Student: The histidine phosphotransferase ChpT from Paracoccaceae offers a largely helical site where oily leucine and methionine side chains lie among acidic ones. How can a nanobody cover the first kind while giving the second polar partners?

Target: MYGEMDLDGLIGSRICHDLISPLGAIGNGVELLSMAGLPDIPELTLISESVDNANARIRFFRIAFGAAQEGSRIGHSELRSVLADLYRGNRLIVEWRVQQDVDRAEAKLAFLALQCLESALPWGGRVKVTLTDDRWNLFSTADRLKVDVPLWEMLTNPRSVAPVQPSNVHFALIHPAASKLGRRVATSIGDTSVSISF

Starting binder: QVQLQESGGGLVQAGGSLRLSCAASGTIVSINARGWYRQAPGKERELVAGIFRDGGTYYADSVKGRFTISRDNAKNTVYLQMNSLKPEDTAVYYCAVLIRDRGTGRRYRDYWGQGTQVTVSS

Folding the sequences together gives this model.
Amino acid sequence: MYGEMDLDGLIGSRICHDLISPLGAIGNGVELLSMAGLPDIPELTLISESVDNANARIRFFRIAFGAAQEGSRIGHSELRSVLADLYRGNRLIVEWRVQQDVDRAEAKLAFLALQCLESALPWGGRVKVTLTDDRWNLFSTADRLKVDVPLWEMLTNPRSVAPVQPSNVHFALIHPAASKLGRRVATSIGDTSVSISF
Amino acid sequence: QVQLQESGGGLVQAGGSLRLSCAASGTIVSINARGWYRQAPGKERELVAGIFRDGGTYYADSVKGRFTISRDNAKNTVYLQMNSLKPEDTAVYYCAVLIRDRGTGRRYRDYWGQGTQVTVSS
Repeated sequence: MYGEMDLDGLIGSRICHDLISPLGAIGNGVELLSMAGLPDIPELTLISESVDNANARIRFFRIAFGAAQEGSRIGHSELRSVLADLYRGNRLIVEWRVQQDVDRAEAKLAFLALQCLESALPWGGRVKVTLTDDRWNLFSTADRLKVDVPLWEMLTNPRSVAPVQPSNVHFALIHPAASKLGRRVATSIGDTSVSISF
Repeated sequence: QVQLQESGGGLVQAGGSLRLSCAASGTIVSINARGWYRQAPGKERELVAGIFRDGGTYYADSVKGRFTISRDNAKNTVYLQMNSLKPEDTAVYYCAVLIRDRGTGRRYRDYWGQGTQVTVSS
């Protein structure tokens, strides 16, 4: 029995899958140069760090935008590793406090929600992610927030429509992903805090 | 702190085979690559074979088709199967690992074994 086709997710999965291999090959090439005795010069450091960042971003995108097959699960150590690599040195600090394996589709929704929070914290901040009694909570704090109200209304109001760009498409993806899970998204926006739960 | 121990070296006749092993112990976090190097008398140490985190491999031209690198991640061990050995393969063989050192400004920190002698007689 096939589930309904998730063409958008399949396209995301394909793009991410097809990029992982060439990025891996570039990373291996840099490692080979080091193994063959090339001096540790700043140019190699820049290339190596750029490849690491690209790999982390592709792995994140595969989870956030890729297809999430019903019943499939993902390990918490993998989720923590992706986030650690992606946010290393970033002004946004992400504390992933989920210590159990989770439903792959729930991880997708959590990562989409994390992108929404990141959009509200362009000057940095802290995000804490928990899963307690089958309820996800992503709670963020920062000295300064940037909340685009029309975009945030789309998270909880399916009749709310705002134009999206590639850089904020994650706002349009939240409600469909939550609906597939039978979950309701709730938000809370304060002066120095913003949260998403589902 | 990674410690490496090579084994499997010895004396073999030309055309023979040997299998080298390198077991890693200690705090093993985020090994990026593992390699086998060799140093013949009067020569500089050279990379012979490498295996990357993703399982991809590299071989020096002088050993392609004769040597195979492999790993067992559960045992933290890397192997070098050396077939069709020639007298010019005589060397001390070293195992090394590369670990990304992100906190010190160095790109990689390498750890080396003490080496194992391989002697190929005519």

Tutor: Every structure and binding outcome here comes from computation rather than measurement. Numbering runs sequentially along each chain, without an antibody scheme, and all mutations are in the binder.

Student: The first round pairs Phe52Val in CDR2 with Arg106Ile in CDR3. What happens?

Tutor: Predicted affinity is lower, and no reliable pose emerges. Binder Phe52 originally rests against target Asn28, Glu31 and Leu32, while binder Arg106 only grazes target Asp40. Valine may be too small to replace the ring.

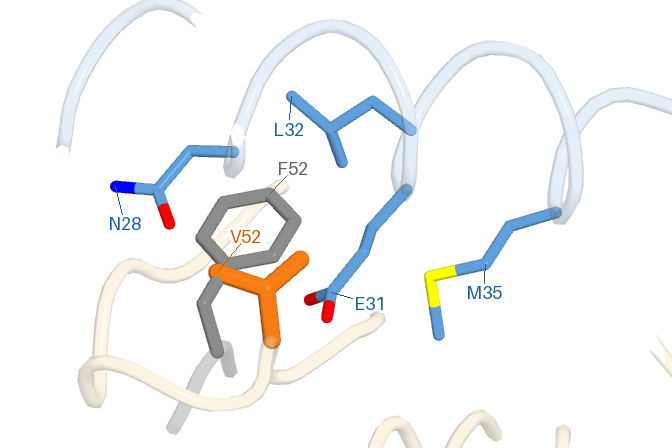
Phe52Val beside target Asn28, Glu31, Leu32 and Met35, with the old side chain gray, the new orange and the target blue. These views use one predicted model apiece and draw its polar contacts as dashes; some don't hold up in repeat predictions, and the text doesn't count them.

Student: What about Ala33Trp in CDR1 with Phe52Arg?

Tutor: Predicted affinity is far lower, with no dependable pose. Binder Ala33 sits against target Met35, where tryptophan may not fit, and arginine would bring charge to a partly oily patch.

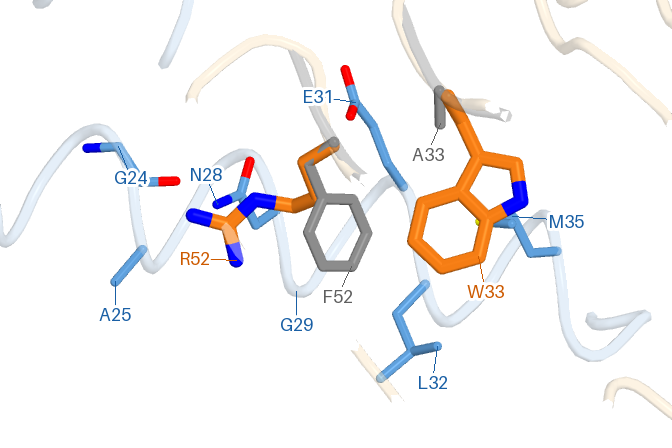
Phe52Arg and Ala33Trp laid onto the earlier pose, near target Asn28, Glu31, Leu32 and Met35.

Student: And Phe52Ser, Arg106Asn and Tyr108Trp?

Tutor: They lower predicted affinity and leave the pose uncertain. Serine removes the CDR2 ring, while tryptophan enlarges a CDR3 residue lying against target Glu31 and Ser34.

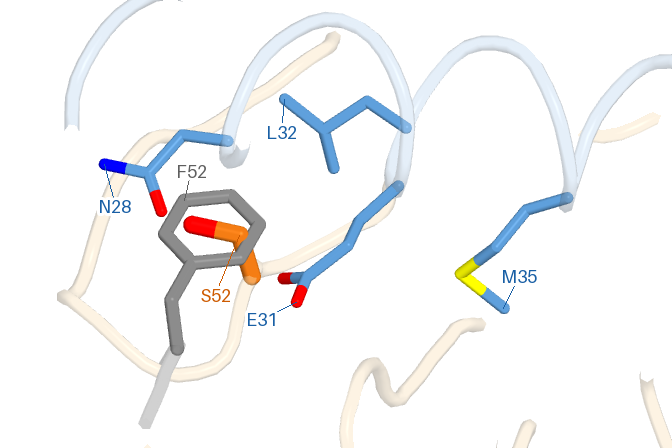
Phe52Ser near target Asn28, Glu31, Leu32 and Met35.

Student: How do Phe52Ile, Arg100Gln and Arg107Lys fare?

Tutor: Again, predicted affinity is lower. In the parent sequence, CDR3's Arg100 hydrogen-bonds to target Ser48 and forms a salt bridge with target Asp52, while its Arg107 hydrogen-bonds to target Ser34 and Asp40. Neutral glutamine cannot keep that bridge, but without a trustworthy pose the cause stays open.

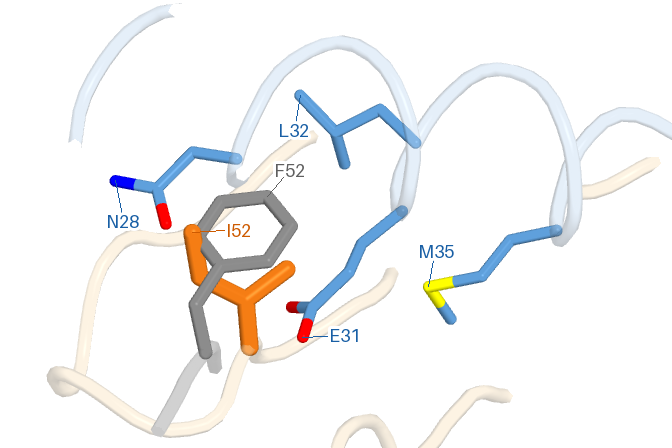
Phe52Ile near target Asn28, Glu31, Leu32 and Met35.

Student: What comes of Tyr58Arg with Arg107Ala?

Tutor: Predicted affinity is about the same, so the parent sequence stays. In CDR2, arginine takes over tyrosine's contact with target Leu32. Alanine loses the hydrogen bond to target Ser34, but its backbone keeps one to target Asp40 and adds one to target Thr45, perhaps compensating.

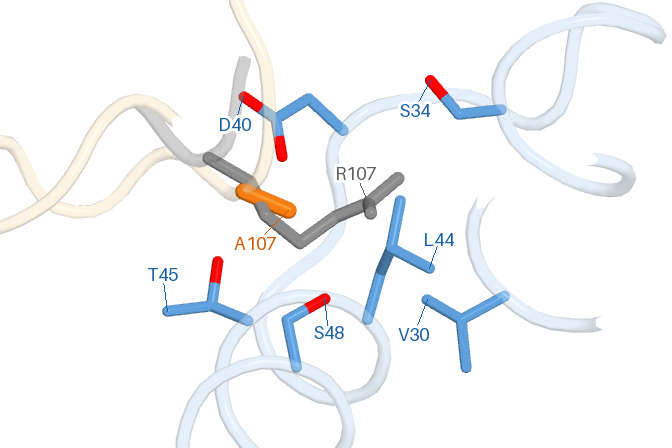
Arg107Ala among target Ser34, Asp40, Leu44, Thr45 and Ser48.

Student: And Tyr58Phe with Tyr108Trp?

Tutor: Predicted affinity is essentially unchanged, and neither is kept. Phenylalanine still meets target Leu32, suggesting the hydroxyl is dispensable. Tryptophan stays against target Glu31 but leaves target Ser34.

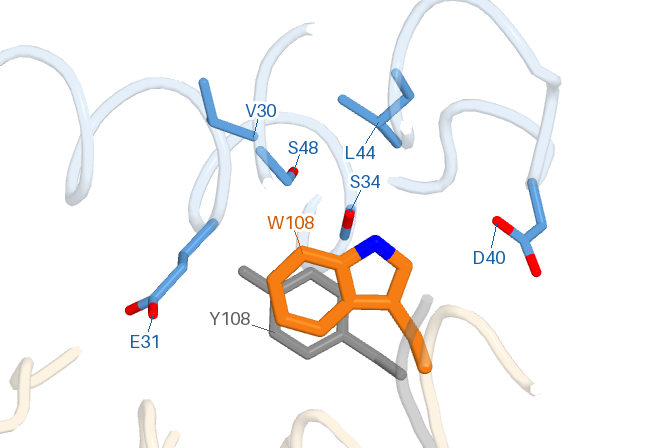
Tyr108Trp near target Val30, Glu31 and Ser34.

Student: What do Leu98Ile and Arg100Lys do in CDR3?

Tutor: They give higher predicted affinity, and both enter the parent sequence. Isoleucine touches target Met35 as leucine does, and lysine preserves the hydrogen bond to target Ser48 and the salt bridge with target Asp52. These matching contacts don't explain the gain.

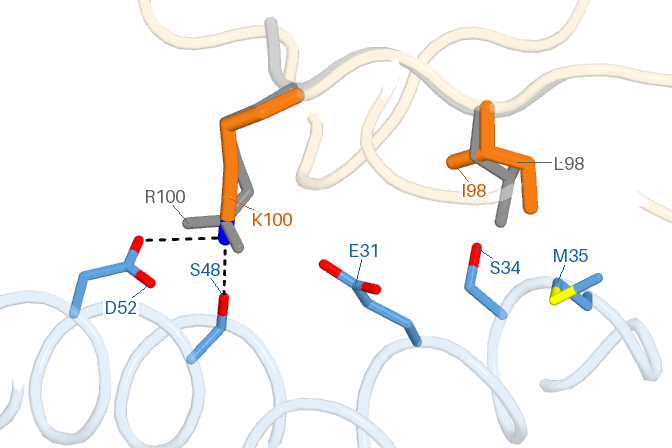
Arg100Lys and Leu98Ile with target Met35, Ser48 and Asp52.

Student: How about Gly56His in CDR2 with Lys100Tyr?

Tutor: Predicted affinity falls sharply, and the binder cannot be placed reliably. Tyrosine lacks the positive charge that pairs with target Asp52. Histidine also adds bulk where glycine just brushes target Asn28, so either could contribute.

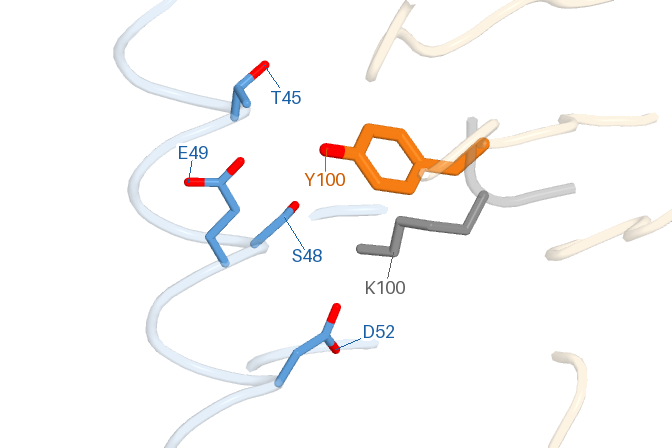
Lys100Tyr near target Ser48, Glu49 and Asp52.

Student: And Phe52Leu, Tyr58Phe and Tyr108Gln?

Tutor: This round has much lower predicted affinity and no clear pose. Tyr58Phe appears tolerated alongside Tyr108Trp, so suspicion falls on the two lost rings, which in the starting binder both touch target Glu31.

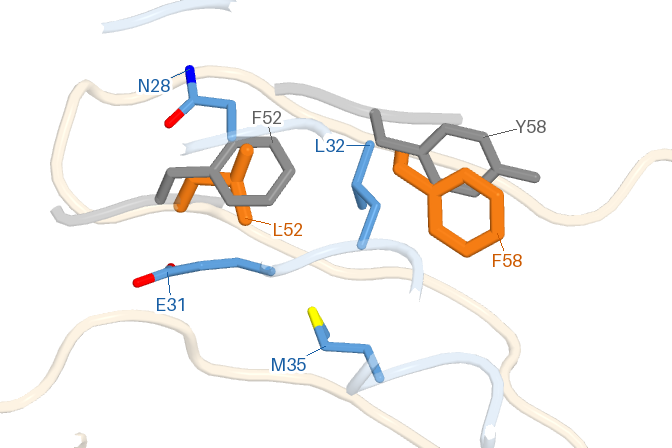
Phe52Leu and Tyr58Phe near target Asn28, Glu31, Leu32 and Met35.

Student: What follows from Asn32His with Phe52Ser?

Tutor: Far lower predicted affinity, with the pose unresolved. Binder Asn32, in CDR1, hydrogen-bonds to target Glu31. Histidine may disturb that bond, while little serine cannot cover the same surface as phenylalanine.

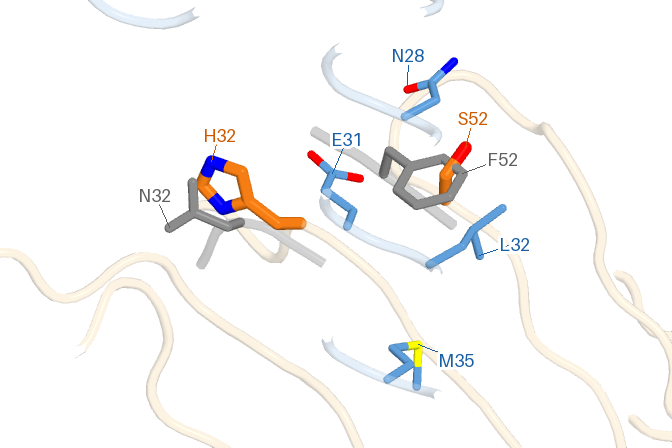
Phe52Ser and Asn32His near target Asn28, Glu31 and Leu32.

Student: What about Phe52Tyr, Lys100Thr and Arg102Ile?

Tutor: Predicted affinity drops steeply, and no convincing pose forms. Isoleucine removes a CDR3 positive charge beside target Arg88, but threonine gives up the salt bridge with target Asp52, and tyrosine's added hydroxyl may fit poorly. Their effects cannot be separated.

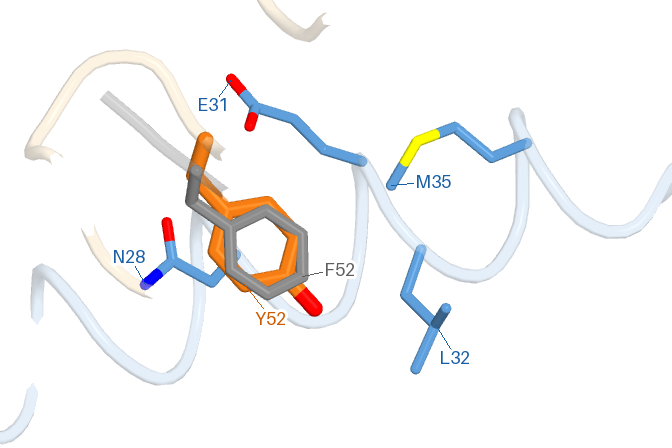
Phe52Tyr near target Asn28, Glu31, Leu32 and Met35.

Student: And Asp54Asn, Arg102Tyr and Arg106Gly?

Tutor: Predicted affinity is higher, so all three carry forward. Tyrosine lies against target Arg88 and hydrogen-bonds to it, plausibly relieving repulsion between two arginines. Asparagine keeps CDR2's hydrogen bond to target Asn28, and glycine hardly meets the target. Target Glu31 also trades its hydrogen bond with binder Asn32 for one with the backbone of binder Arg53. No single mutation can take the credit.

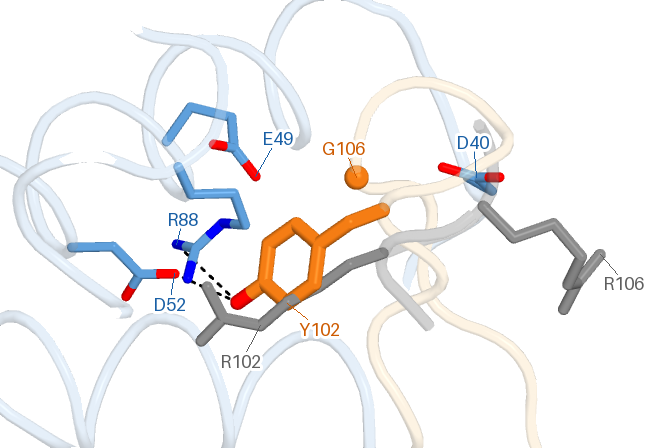
Arg102Tyr and Arg106Gly with target Asp40, Glu49, Asp52 and Arg88.

Student: How does Tyr102Thr with Gly105Asn compare?

Tutor: Its predicted affinity is lower. Threonine scarcely reaches target Arg88, losing tyrosine's packing and hydrogen bond, and asparagine only skims target Thr45. A salt bridge between binder Arg53 and target Asp85 disappears too.

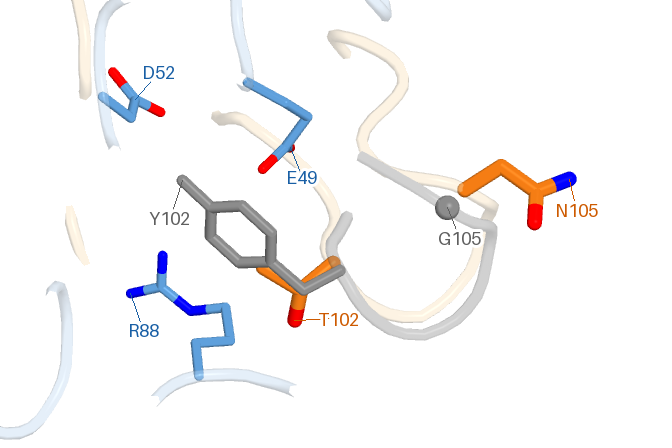
Tyr102Thr and Gly105Asn near target Glu49, Asp52 and Arg88.

Student: What about Gly50Pro in CDR2 and Asp110His in CDR3?

Tutor: Together they raise predicted affinity and join the parent sequence. Proline presses against target Met35, which glycine hardly reaches, and histidine hydrogen-bonds to target Ser34, whereas aspartate has no steady partner. Better cover for the methionine, the new bond, or both may be responsible.

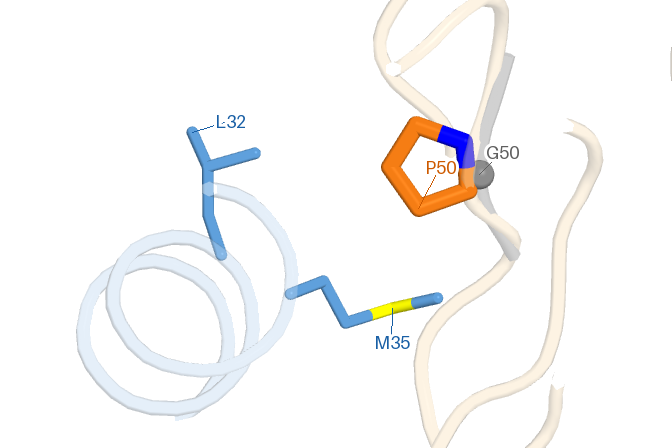
Gly50Pro beside target Leu32 and Met35.

Student: And Tyr102Val with Gly106Tyr?

Tutor: Predicted affinity comes out lower, so neither is kept. Valine still touches target Arg88, and the new tyrosine lies against target Glu49 and Asp52. However, binder Lys100 loses its packing with target Glu49 and its hydrogen bond to target Ser48's backbone, perhaps through crowding. Binder Arg53 also loses its bridge to target Asp85.

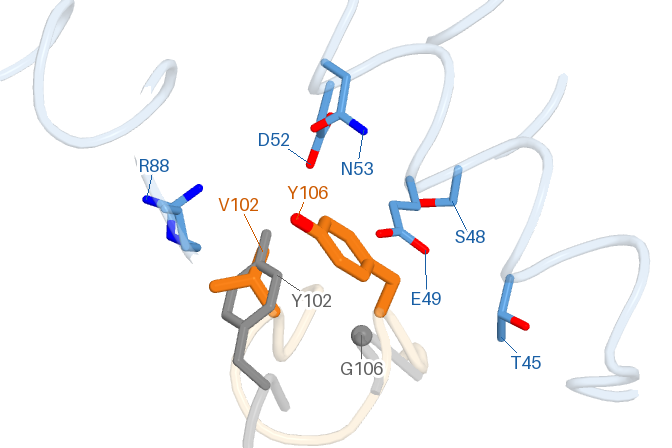
Gly106Tyr and Tyr102Val near target Ser48, Glu49, Asp52 and Arg88.

Student: Which design is best overall?

Tutor: The one carrying Gly50Pro, Asp54Asn, Leu98Ile, Arg100Lys, Arg102Tyr, Arg106Gly and Asp110His. Its predicted affinity is far higher than the starting binder's, though confidence in the modelled interface is moderate.

Final binder: QVQLQESGGGLVQAGGSLRLSCAASGTIVSINARGWYRQAPGKERELVAPIFRNGGTYYADSVKGRFTISRDNAKNTVYLQMNSLKPEDTAVYYCAVIIKDYGTGGRYRHYWGQGTQVTVSS

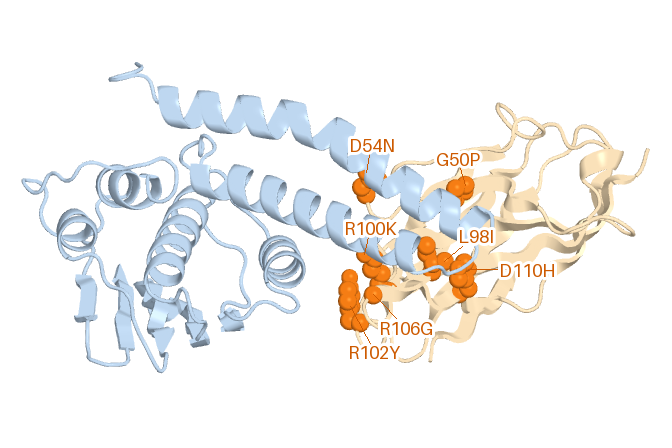
The final complex, with the target pale blue, the binder pale orange and the mutated side chains as orange spheres.

Student: So what does this target want from a binder?

Tutor: The predictions favor enclosing target Met35 with the binder's largely nonpolar Tyr37, Leu47, Pro50 and Ile98, and covering target Leu32 with binder Phe52. Every replacement of that phenylalanine comes with lower predicted affinity, although always alongside other mutations.

Around this core, they favor positive side chains facing acids: binder Lys100 at target Glu49 and Asp52, and binder Arg53 at target Asp85. They also favor binder Tyr102 against target Arg88, and hydrogen bonds from binder Asn54 and His110 to target Asn28 and Ser34. Binder positions 58 and 107 seem more forgiving. The binder changes to avoid appear to be replacing Phe52, removing the positive charge at 100 and shrinking the tyrosine at 102.